User: I'm looking at a nanobody binder for a putative transcriptional regulator from Bacteria. All structures and binding outcomes here are computed, none measured. Numbering runs sequentially along each chain.
Target sequence: MEAVREPAPVAKPARGSKKSRARSRSGIEPNNVRKLRQEAMMSKAELARRAGVSPLTIDRVEAGCPCRMDTKRKILEALGLKPSARAEVWPDIDAQS
Starting nanobody: QVQLQESGGGLVQAGSSLRLACAATGSLSSLNSVGWYRQAPGKQRGMVAIIRSEDNILYADSVKGRFTISRDNAKNTVYLQMNSLKPEDTATYYCHARTQEGWGGEIEFDFYWGQGTQVTVSS

The predicted pose of the binder on its target:
């Protein structure tokens, strides 16, 4: 492999919860918020501050709890993403219409 | 597979500029993000700048206004223009790329790192 494959810079404490229980198959909104936050090396508190939401909101979103489009917009902006990138964060966001 | 090769590092005086380049194999348009990270001795690696699809860009607070990330798809290269360099910017700078693979319930990120290029800023 010509590019070195290393653990993501923020993936150090991947212990205990190899598969999140929040991946429940009912009422769950799968998303990449945690992965994108960790890629940018933000804490949950830092992302919450940038998005103008509580850290609990970030916790719930990362666990797959559904949230309103306004909350999604705020999180997108805090991650440096335009609304047109929403499907990269919430892959199923447009499938329900 | 993606291969990344950094260039453009060096020793410069404070206040100077450098431009780093990250050349990739394969098409840059197939990557979900390309970014620059840096690590000084004894410190954790930190994000500097990320350019994502549709040129969505994120900067670390410490470099905003001084550093500019850009993409040239024709040259298959991502650049980091570093202006007004400070001794605190001294670090090994790494290019990092991410792809998004797997669909239908599980999305996996694959990460690719370059070998790094040294930037040293003397006062």
């Amino acid at each position: 492999m010509e590019a070195v494959r290393e653990p993501a810079p923020v993936a150090k404490p991947a212990r205990g919860s190899k598969k999140s229980r929040a991946r429940s198959r009912s009422g769950i909104e799968p998303n990449n918020v945690r992965k994108l936050r960790q890629e940018a090396m933000m804490s949950k508190a830092e992302l919450a501050r940038r998005a103008g939401v509580s850290p609990l909101t970030i916790d719930r979103v990362e666990a797959g709890c559904p949230c309103r489009m306004d909350t999604k917009r705020k999180i997108l902006e805090a991650l440096g993403l335009k609304p047109s990138a929403r499907a990269e964060v919430w892959p199923d966001i447009d499938a329900q219409s | 597979q993606v291969q990344l090769q950094e260039s453009g590092g060096g020793l410069v005086q404070a206040g100077s500029s450098l431009r780093l380049a990250c050349a990739a194999t394969g098409s840059l348009s197939s990557l979900n993000s390309v970014g620059w990270y840096r690590q000084a001795p004894g410190k954790q690696r930190g994000m500097v700048a990320i350019i994502r699809s549709e040129d969505n860009i994120l900067y670390a607070d410490s470099v905003k206004g001084r550093f500019t990330i850009s993409r040239d798809n024709a040259k298959n290269t991502v650049y980091l223009q570093m202006n007004s360099l400070k001794p605190e910017d001294t670090a090994t700078y790494y290019c990092h790329a991410r792809t998004q693979e797997g669909w239908g319930g599980e999305i996996e990120f694959d990460f690719y790192w370059g070998q790094g290029t040294q930037v040293t800023v003397s006062s």
Could Ser33Ile in CDR1 together with Ile50Arg in CDR2 weaken the interaction with the target?

Reply: Yes, the pair likely weakens it, and by a large margin in the predictions. The starting design stays the running best. There, Ser33 hydrogen-bonds to the target's Glu39, while Ile50 rests against Glu39 and Ala40. With both mutations the model no longer places the binder reliably, so no new contacts can be read. One inference is that isoleucine cannot replace serine's hydrogen bond, and that a large charged arginine suits the spot beside Ala40 poorly. The two mutations come together, so the blame can't be divided between them.

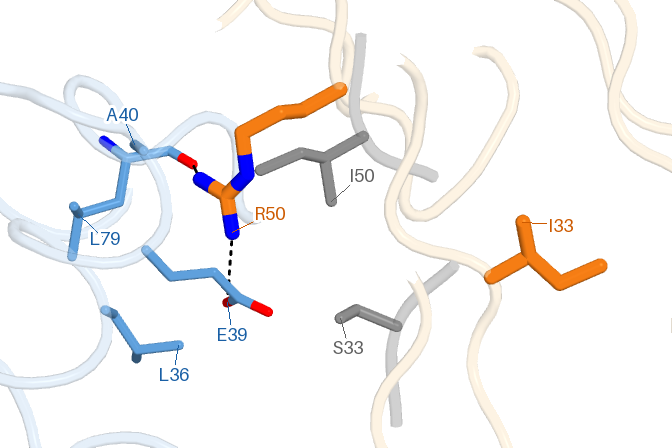
Ser33Ile and Ile50Arg near the target's Leu36, Glu39, Ala40 and Leu79, with old side chains gray, new ones orange and target residues blue. Here and below, any dashes link polar atoms that lie close in one sampled model; the text counts only contacts that most of the models share.

User: Next, two other CDR2 positions. Would you expect Arg52Ile plus Tyr59Met to loosen this binder's hold on the target?

Reply: Yes, the predicted hold loosens severely, and the running best is unchanged. Before the mutations, Arg52 does several jobs: it forms a salt bridge with the target's Glu39, its side chain hydrogen-bonds to the backbone of Leu79, and it lies against Leu81. Tyr59 makes only slight contact with the target's Arg50. The altered design again has no dependable placement. Isoleucine has no charge to offer Glu39, which probably matters here, but Tyr59Met is present too and its share is unknown.

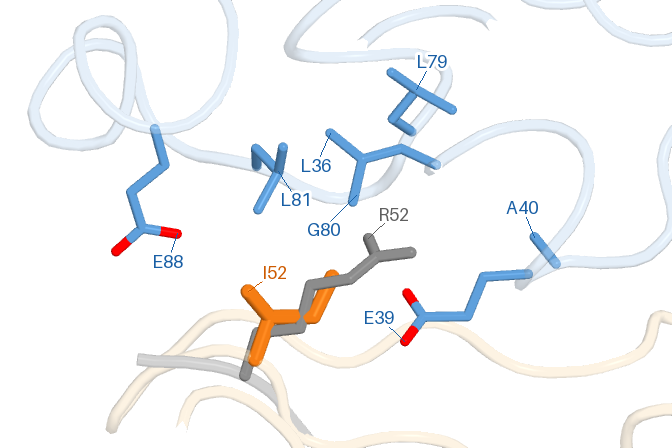
Arg52Ile, from the Arg52Ile and Tyr59Met design, laid onto the earlier pose near the target's Leu36, Glu39, Ala40, Leu79, Gly80, Leu81 and Glu88.

User: Can you tell me whether Ile57Met and Leu58Ile, side by side in CDR2, improve or worsen binding to the target?

Reply: They worsen it in the predictions, plainly though not drastically, so the starting design remains the running best. Position 57 hardly changes: both isoleucine and methionine just graze the target's Gly80. Position 58 changes more. Leu58 sits against Met42 and Leu79 of the target, whereas Ile58 touches Leu79 and Gly80 and loses Met42. The different shape of isoleucine may fill this greasy patch less well, but the double mutation doesn't isolate that effect.

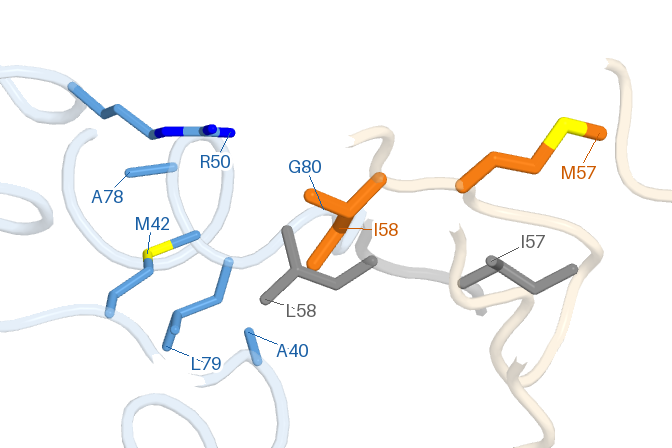
Ile57Met and Leu58Ile near the target's Ala40, Met42, Arg50, Ala78, Leu79 and Gly80.

User: Could Glu54Gly, also in CDR2, weaken the interaction with the target?

Reply: Unlikely; it should strengthen it, with a plain predicted gain. Glu54Gly is carried forward in the new running best. The original Glu54 hydrogen-bonds to the target's Ser84. Glycine has no side chain to do that, but its backbone hydrogen-bonds to the target's Lys82, and the backbone of Tyr59 gains a hydrogen bond to the target's Arg50. The inference is modest: the Glu54 side chain's bond to Ser84 seems to be worth little overall.

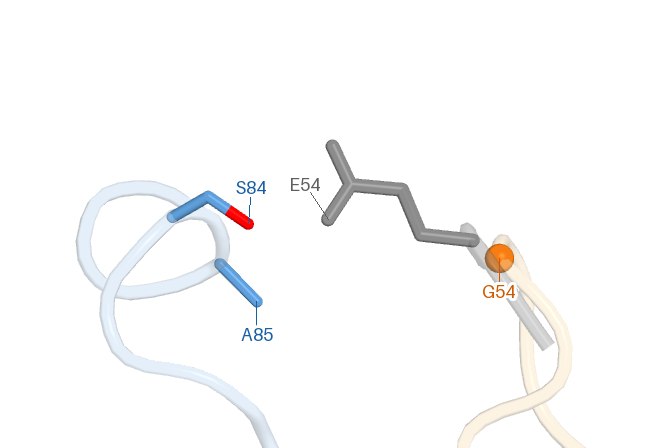
Glu54Gly near the target's Ser84 and Ala85.

User: Building on that, would you expect Phe111Tyr in CDR3 to loosen this binder's hold on the target?

Reply: No, the predicted hold tightens plainly. The running best now carries Glu54Gly and Phe111Tyr. Phe111 has no steady contact with the target, and Tyr111 only brushes the target's Lys35. Meanwhile, the backbone hydrogen bond from Gly54 to Lys82 disappears. Tyrosine keeps the aromatic ring and adds a polar hydroxyl, which may be welcome near a charged lysine. Still, so light a touch doesn't really account for the gain.

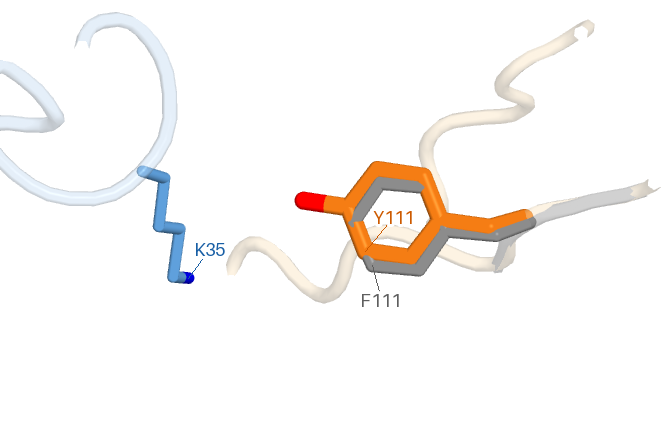
Phe111Tyr near the target's Lys35, with the old binder laid onto the new pose.

User: Can you tell me whether Gly102Thr, in the CDR3 loop, improves or worsens binding to the target?

Reply: It worsens it, by a plain margin in the predictions, and the running best keeps Gly102. Neither the glycine nor the threonine has a steady contact with the target. Elsewhere, Ile107 even gains contact with the target's Glu88, so the contacts don't explain the setback. Threonine is bulkier and less flexible than glycine, so it may disturb the shape of the loop, but that is only an inference.

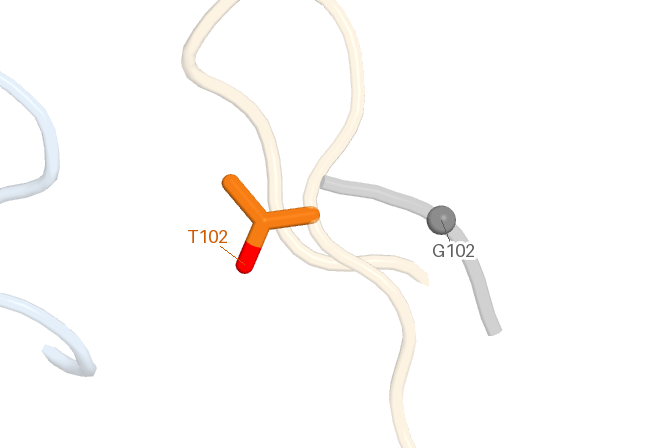
Gly102Thr in CDR3, where no target residue is close enough to be drawn.

User: Could Asn56Ile in CDR2 weaken the interaction with the target?

Reply: Yes, it likely weakens it, and the predicted loss is large. The running best stays with Asn56. That asparagine lies against the target's Leu81 and Lys82, and its side chain hydrogen-bonds to the backbone of Lys82. Ile56 still touches both residues and adds Gly80, but cannot make the hydrogen bond. The whole pose also shifts: Ile50 leaves Glu39 and Ala40, while Arg52 picks up contacts with Leu36, including a hydrogen bond to its backbone. More contact at position 56 therefore doesn't mean a better design. A bulky, greasy side chain may simply fit badly here.

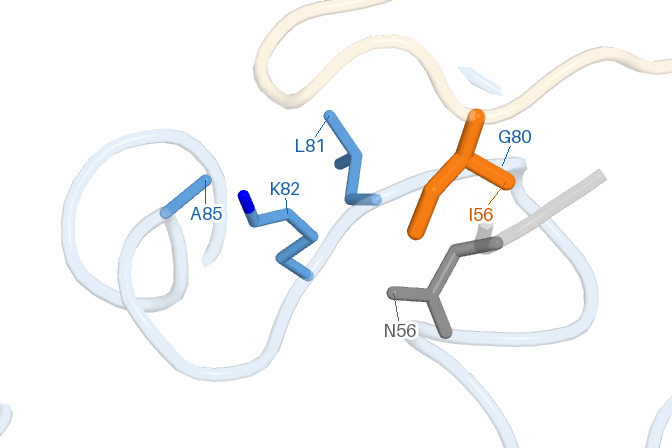
Asn56Ile near the target's Gly80, Leu81, Lys82 and Ala85.

User: Staying in CDR2, would you expect Ser53Arg with Asn56Gly to loosen this binder's hold on the target?

Reply: No, the predicted hold tightens plainly. Both mutations join Glu54Gly and Phe111Tyr in the running best. Locally there is little to see: Arg53, like Ser53, only skims the target's Glu88, and Gly56 gives up the hydrogen bond to Lys82, keeping slight contact with Gly80 and Lys82. The larger change is around Glu88. The binder's Asn32 now hydrogen-bonds to it, Arg98 forms a salt bridge with it, and the side chain of Gln100 hydrogen-bonds to its backbone. An added positive charge near Glu88 plausibly helps, but the pair doesn't show which mutation earns the gain.

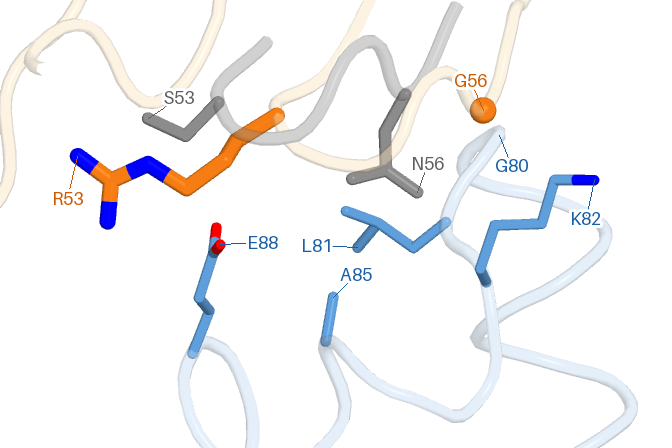
Ser53Arg and Asn56Gly near the target's Gly80, Leu81, Lys82, Ala85 and Glu88.

User: Can you tell me whether Leu58Met improves or worsens binding to the target?

Reply: Neither; it looks neutral in the predictions, and the running best keeps Leu58. Leucine rests against the target's Met42 and Leu79. Methionine keeps both contacts and adds Ala40 and Gly80. Both side chains are greasy and flexible enough to suit this patch, which probably explains the similar result. The extra contacts bring no visible advantage.

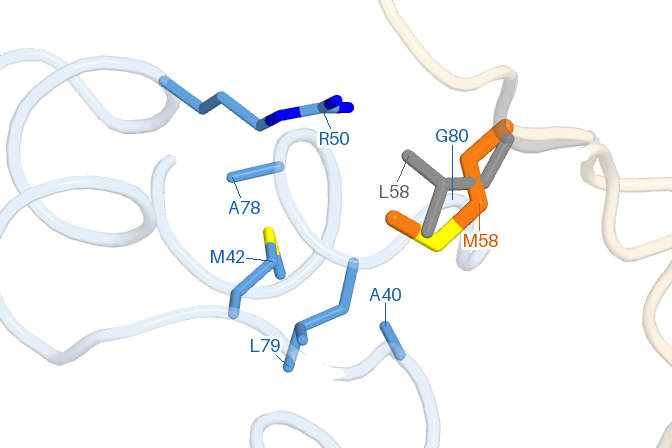
Leu58Met near the target's Ala40, Met42, Arg50, Ala78, Leu79 and Gly80, with the old binder laid onto the new pose.

User: And at the same position, could Leu58Val weaken the interaction with the target?

Reply: Yes, it likely weakens it, with a plain predicted loss, so Leu58 stays in the running best. Valine still sits against the target's Leu79 but no longer reaches Met42. Its shorter side chain probably leaves part of the greasy patch uncovered. This is a single mutation, so the loss belongs to position 58 itself. It also fits the earlier design with Ile58, which lost the Met42 contact too.

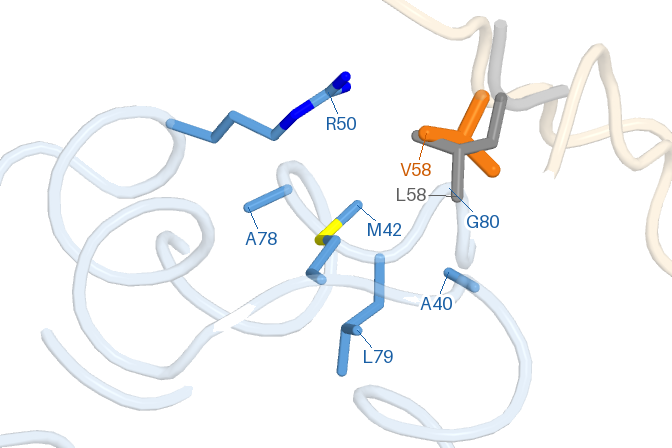
Leu58Val near the target's Ala40, Met42, Arg50, Ala78, Leu79 and Gly80.

User: Turning to CDR1, would you expect Asn32Ala to loosen this binder's hold on the target?

Reply: No, the predicted hold is about the same, and the running best keeps Asn32. The binder's Asn32 hydrogen-bonds to the target's Glu88, while Ala32 has no steady contact. The arginines rearrange around the gap: Arg53 forms a salt bridge with Glu88, as Arg98 gives up its own with that residue and leans on Glu39. One positive charge seems to stand in for another, which may be why losing the asparagine costs so little.

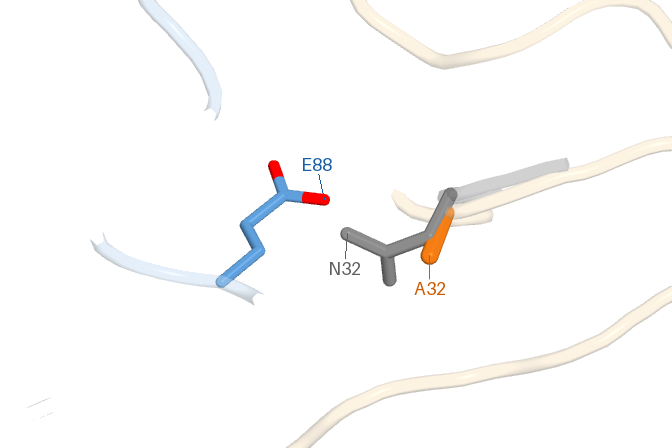
Asn32Ala in CDR1 near the target's Glu88.

User: Can you tell me whether Gly54Ser in CDR2 improves or worsens binding to the target?

Reply: Neither; the predictions put it level with the running best, which keeps Gly54. The glycine only grazes the target's Lys82, while Ser54 settles against it more fully. Arg53 also gains a salt bridge with Glu88. Even so, there is no predicted benefit. A small polar side chain appears to be tolerated here, and the added contacts don't explain why they fail to help.

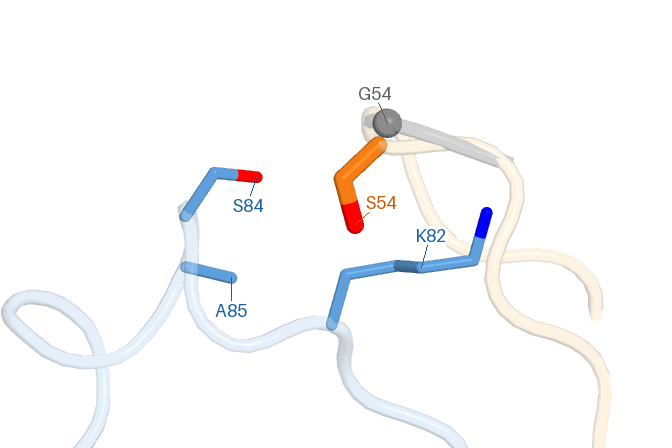
Gly54Ser near the target's Lys82, Ser84 and Ala85.

User: Could Ile107Ser in CDR3 weaken the interaction with the target?

Reply: Unlikely; it should stay similar in predicted strength. The running best keeps Ile107. The isoleucine's backbone hydrogen-bonds to the target's Lys35, and its side chain lies against Pro91. Serine loses the proline contact but keeps the backbone bond to Lys35, and hydrogen-bonds to the target's Asn32 through both backbone and side chain. The pose shifts, and the binder's own Asn32 lets go of Glu88. A fair inference is that new polar contacts make up for the lost greasy one.

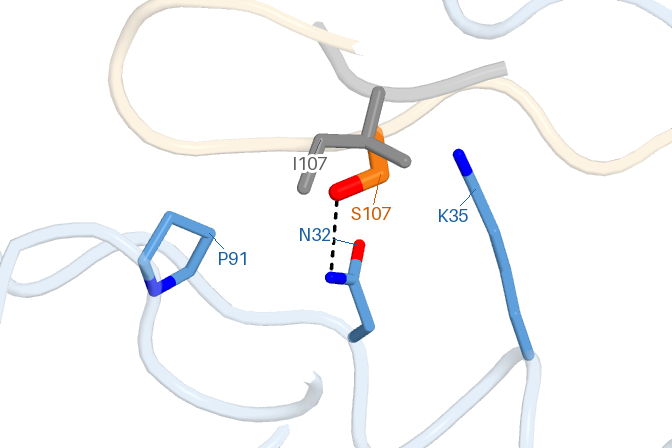
Ile107Ser near the target's Asn32, Lys35 and Pro91, with the old binder laid onto the new pose.

User: Would you expect Asn32Asp in CDR1 plus Arg52Ile in CDR2 to loosen this binder's hold on the target?

Reply: Yes, it loosens greatly in the predictions, and neither mutation is carried forward. In the running best, the binder's Asn32 hydrogen-bonds to Glu88, and Arg52 holds Glu39, Leu79 and Leu81 as it did at the start. With both mutated, the model finds no trustworthy placement. Aspartate would bring a negative charge towards the negative Glu88, and isoleucine removes the positive partner of Glu39. Either could hurt. Arg52Ile also appears in the earlier failed pair with Tyr59Met, which raises suspicion about it without isolating it.

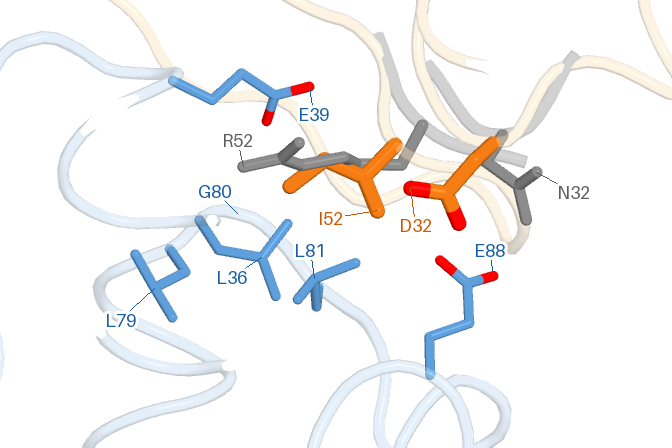
Asn32Asp and Arg52Ile laid onto the earlier pose near the target's Leu36, Glu39, Leu79, Gly80, Leu81 and Glu88.

User: Can you tell me whether Gly105Thr, in CDR3, improves or worsens binding to the target?

Reply: Neither; it looks neutral in the predictions, and the running best keeps Gly105. The glycine has no steady contact with the target, whereas Thr105 rests against Pro30. In exchange, Gln100 loses its contacts with Glu88, including the hydrogen bond to its backbone. The gain and the loss may roughly cancel. Unlike position 102, this part of the loop seems to accept threonine.

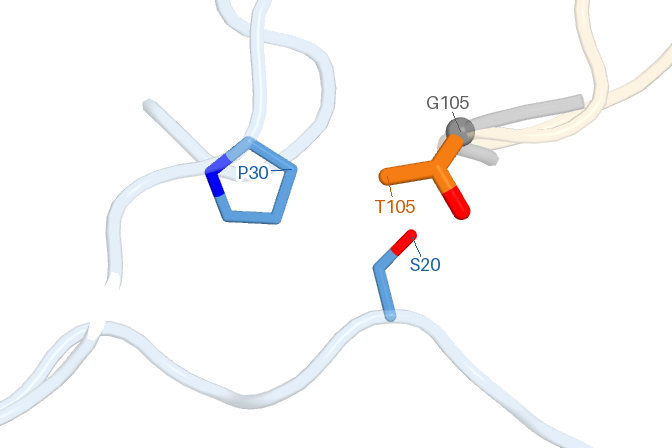
Gly105Thr near the target's Ser20 and Pro30, with the old binder laid onto the new pose.

User: Could Arg98His in CDR3 weaken the interaction with the target?

Reply: Unlikely; the predicted strength should stay similar, and the running best keeps Arg98. Arginine forms salt bridges with both Glu39 and Glu88. His98 hydrogen-bonds to Glu39 and lies against it, but no longer reaches Glu88. The pose shifts, and the binder's His96 also comes to rest on Glu39. Histidine's polar ring probably keeps enough of the interaction with Glu39 to compensate.

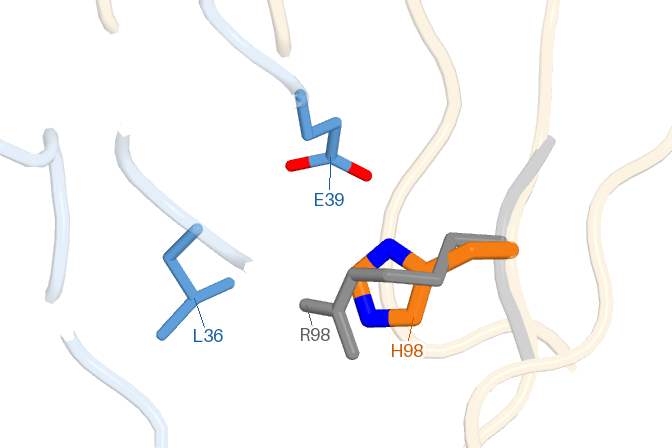
Arg98His near the target's Leu36 and Glu39, with the old binder laid onto the new pose.

User: So which design is the overall best, and how does it compare with the start?

Reply: It is the one carrying Ser53Arg, Glu54Gly, Asn56Gly and Phe111Tyr, and it is predicted to be far better than the starting design.
Final nanobody: QVQLQESGGGLVQAGSSLRLACAATGSLSSLNSVGWYRQAPGKQRGMVAIIRRGDGILYADSVKGRFTISRDNAKNTVYLQMNSLKPEDTATYYCHARTQEGWGGEIEFDYYWGQGTQVTVSS

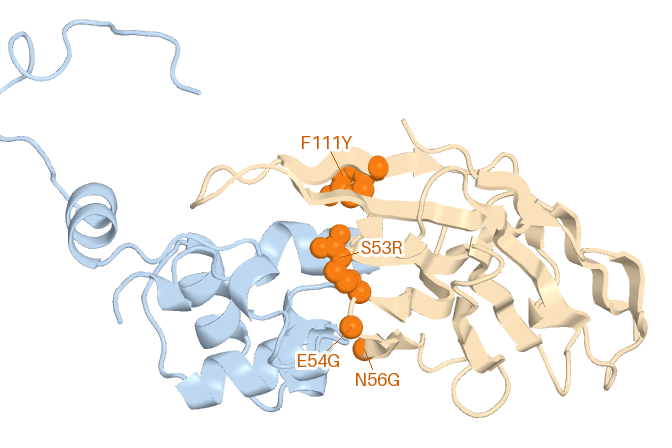
The whole final complex, with the target pale blue, the binder pale orange and the side chains that differ from the start as orange spheres.

User: What does this target want from a binder?

Reply: The predictions favor positive or polar side chains facing its acidic residues, and a well-filled greasy patch beside them. Arg52 looks central, bridging Glu39 and reaching Leu79 and Leu81; both designs that replace it with isoleucine fail badly, though each has a second mutation. Arg98 also meets Glu39 and Glu88, but histidine is an acceptable substitute. Near Glu88, the binder's Asn32 can be alanine, while aspartate is a risk seen only alongside Arg52Ile.

Position 58 needs a side chain that covers both Met42 and Leu79: leucine or methionine, not valine, and probably not isoleucine. In CDR2, glycine or serine serves at 54. Isoleucine is best avoided at 56, while glycine there is favored together with Arg53. Keeping Ser33 and Ile50 is the safer choice, since changing both is costly.

In CDR3, tyrosine is favored at 111, glycine at 102, and either isoleucine or serine at 107. Some contacts are untested but present in the final model: Tyr37 with Glu39 and Met41, Asp61 with the target's Arg50, and Phe109 with the target's Asn32, Lys35 and Leu36. They are sensible to keep. Above all, a longer list of contacts is no guarantee of a better prediction, as Asn56Ile shows.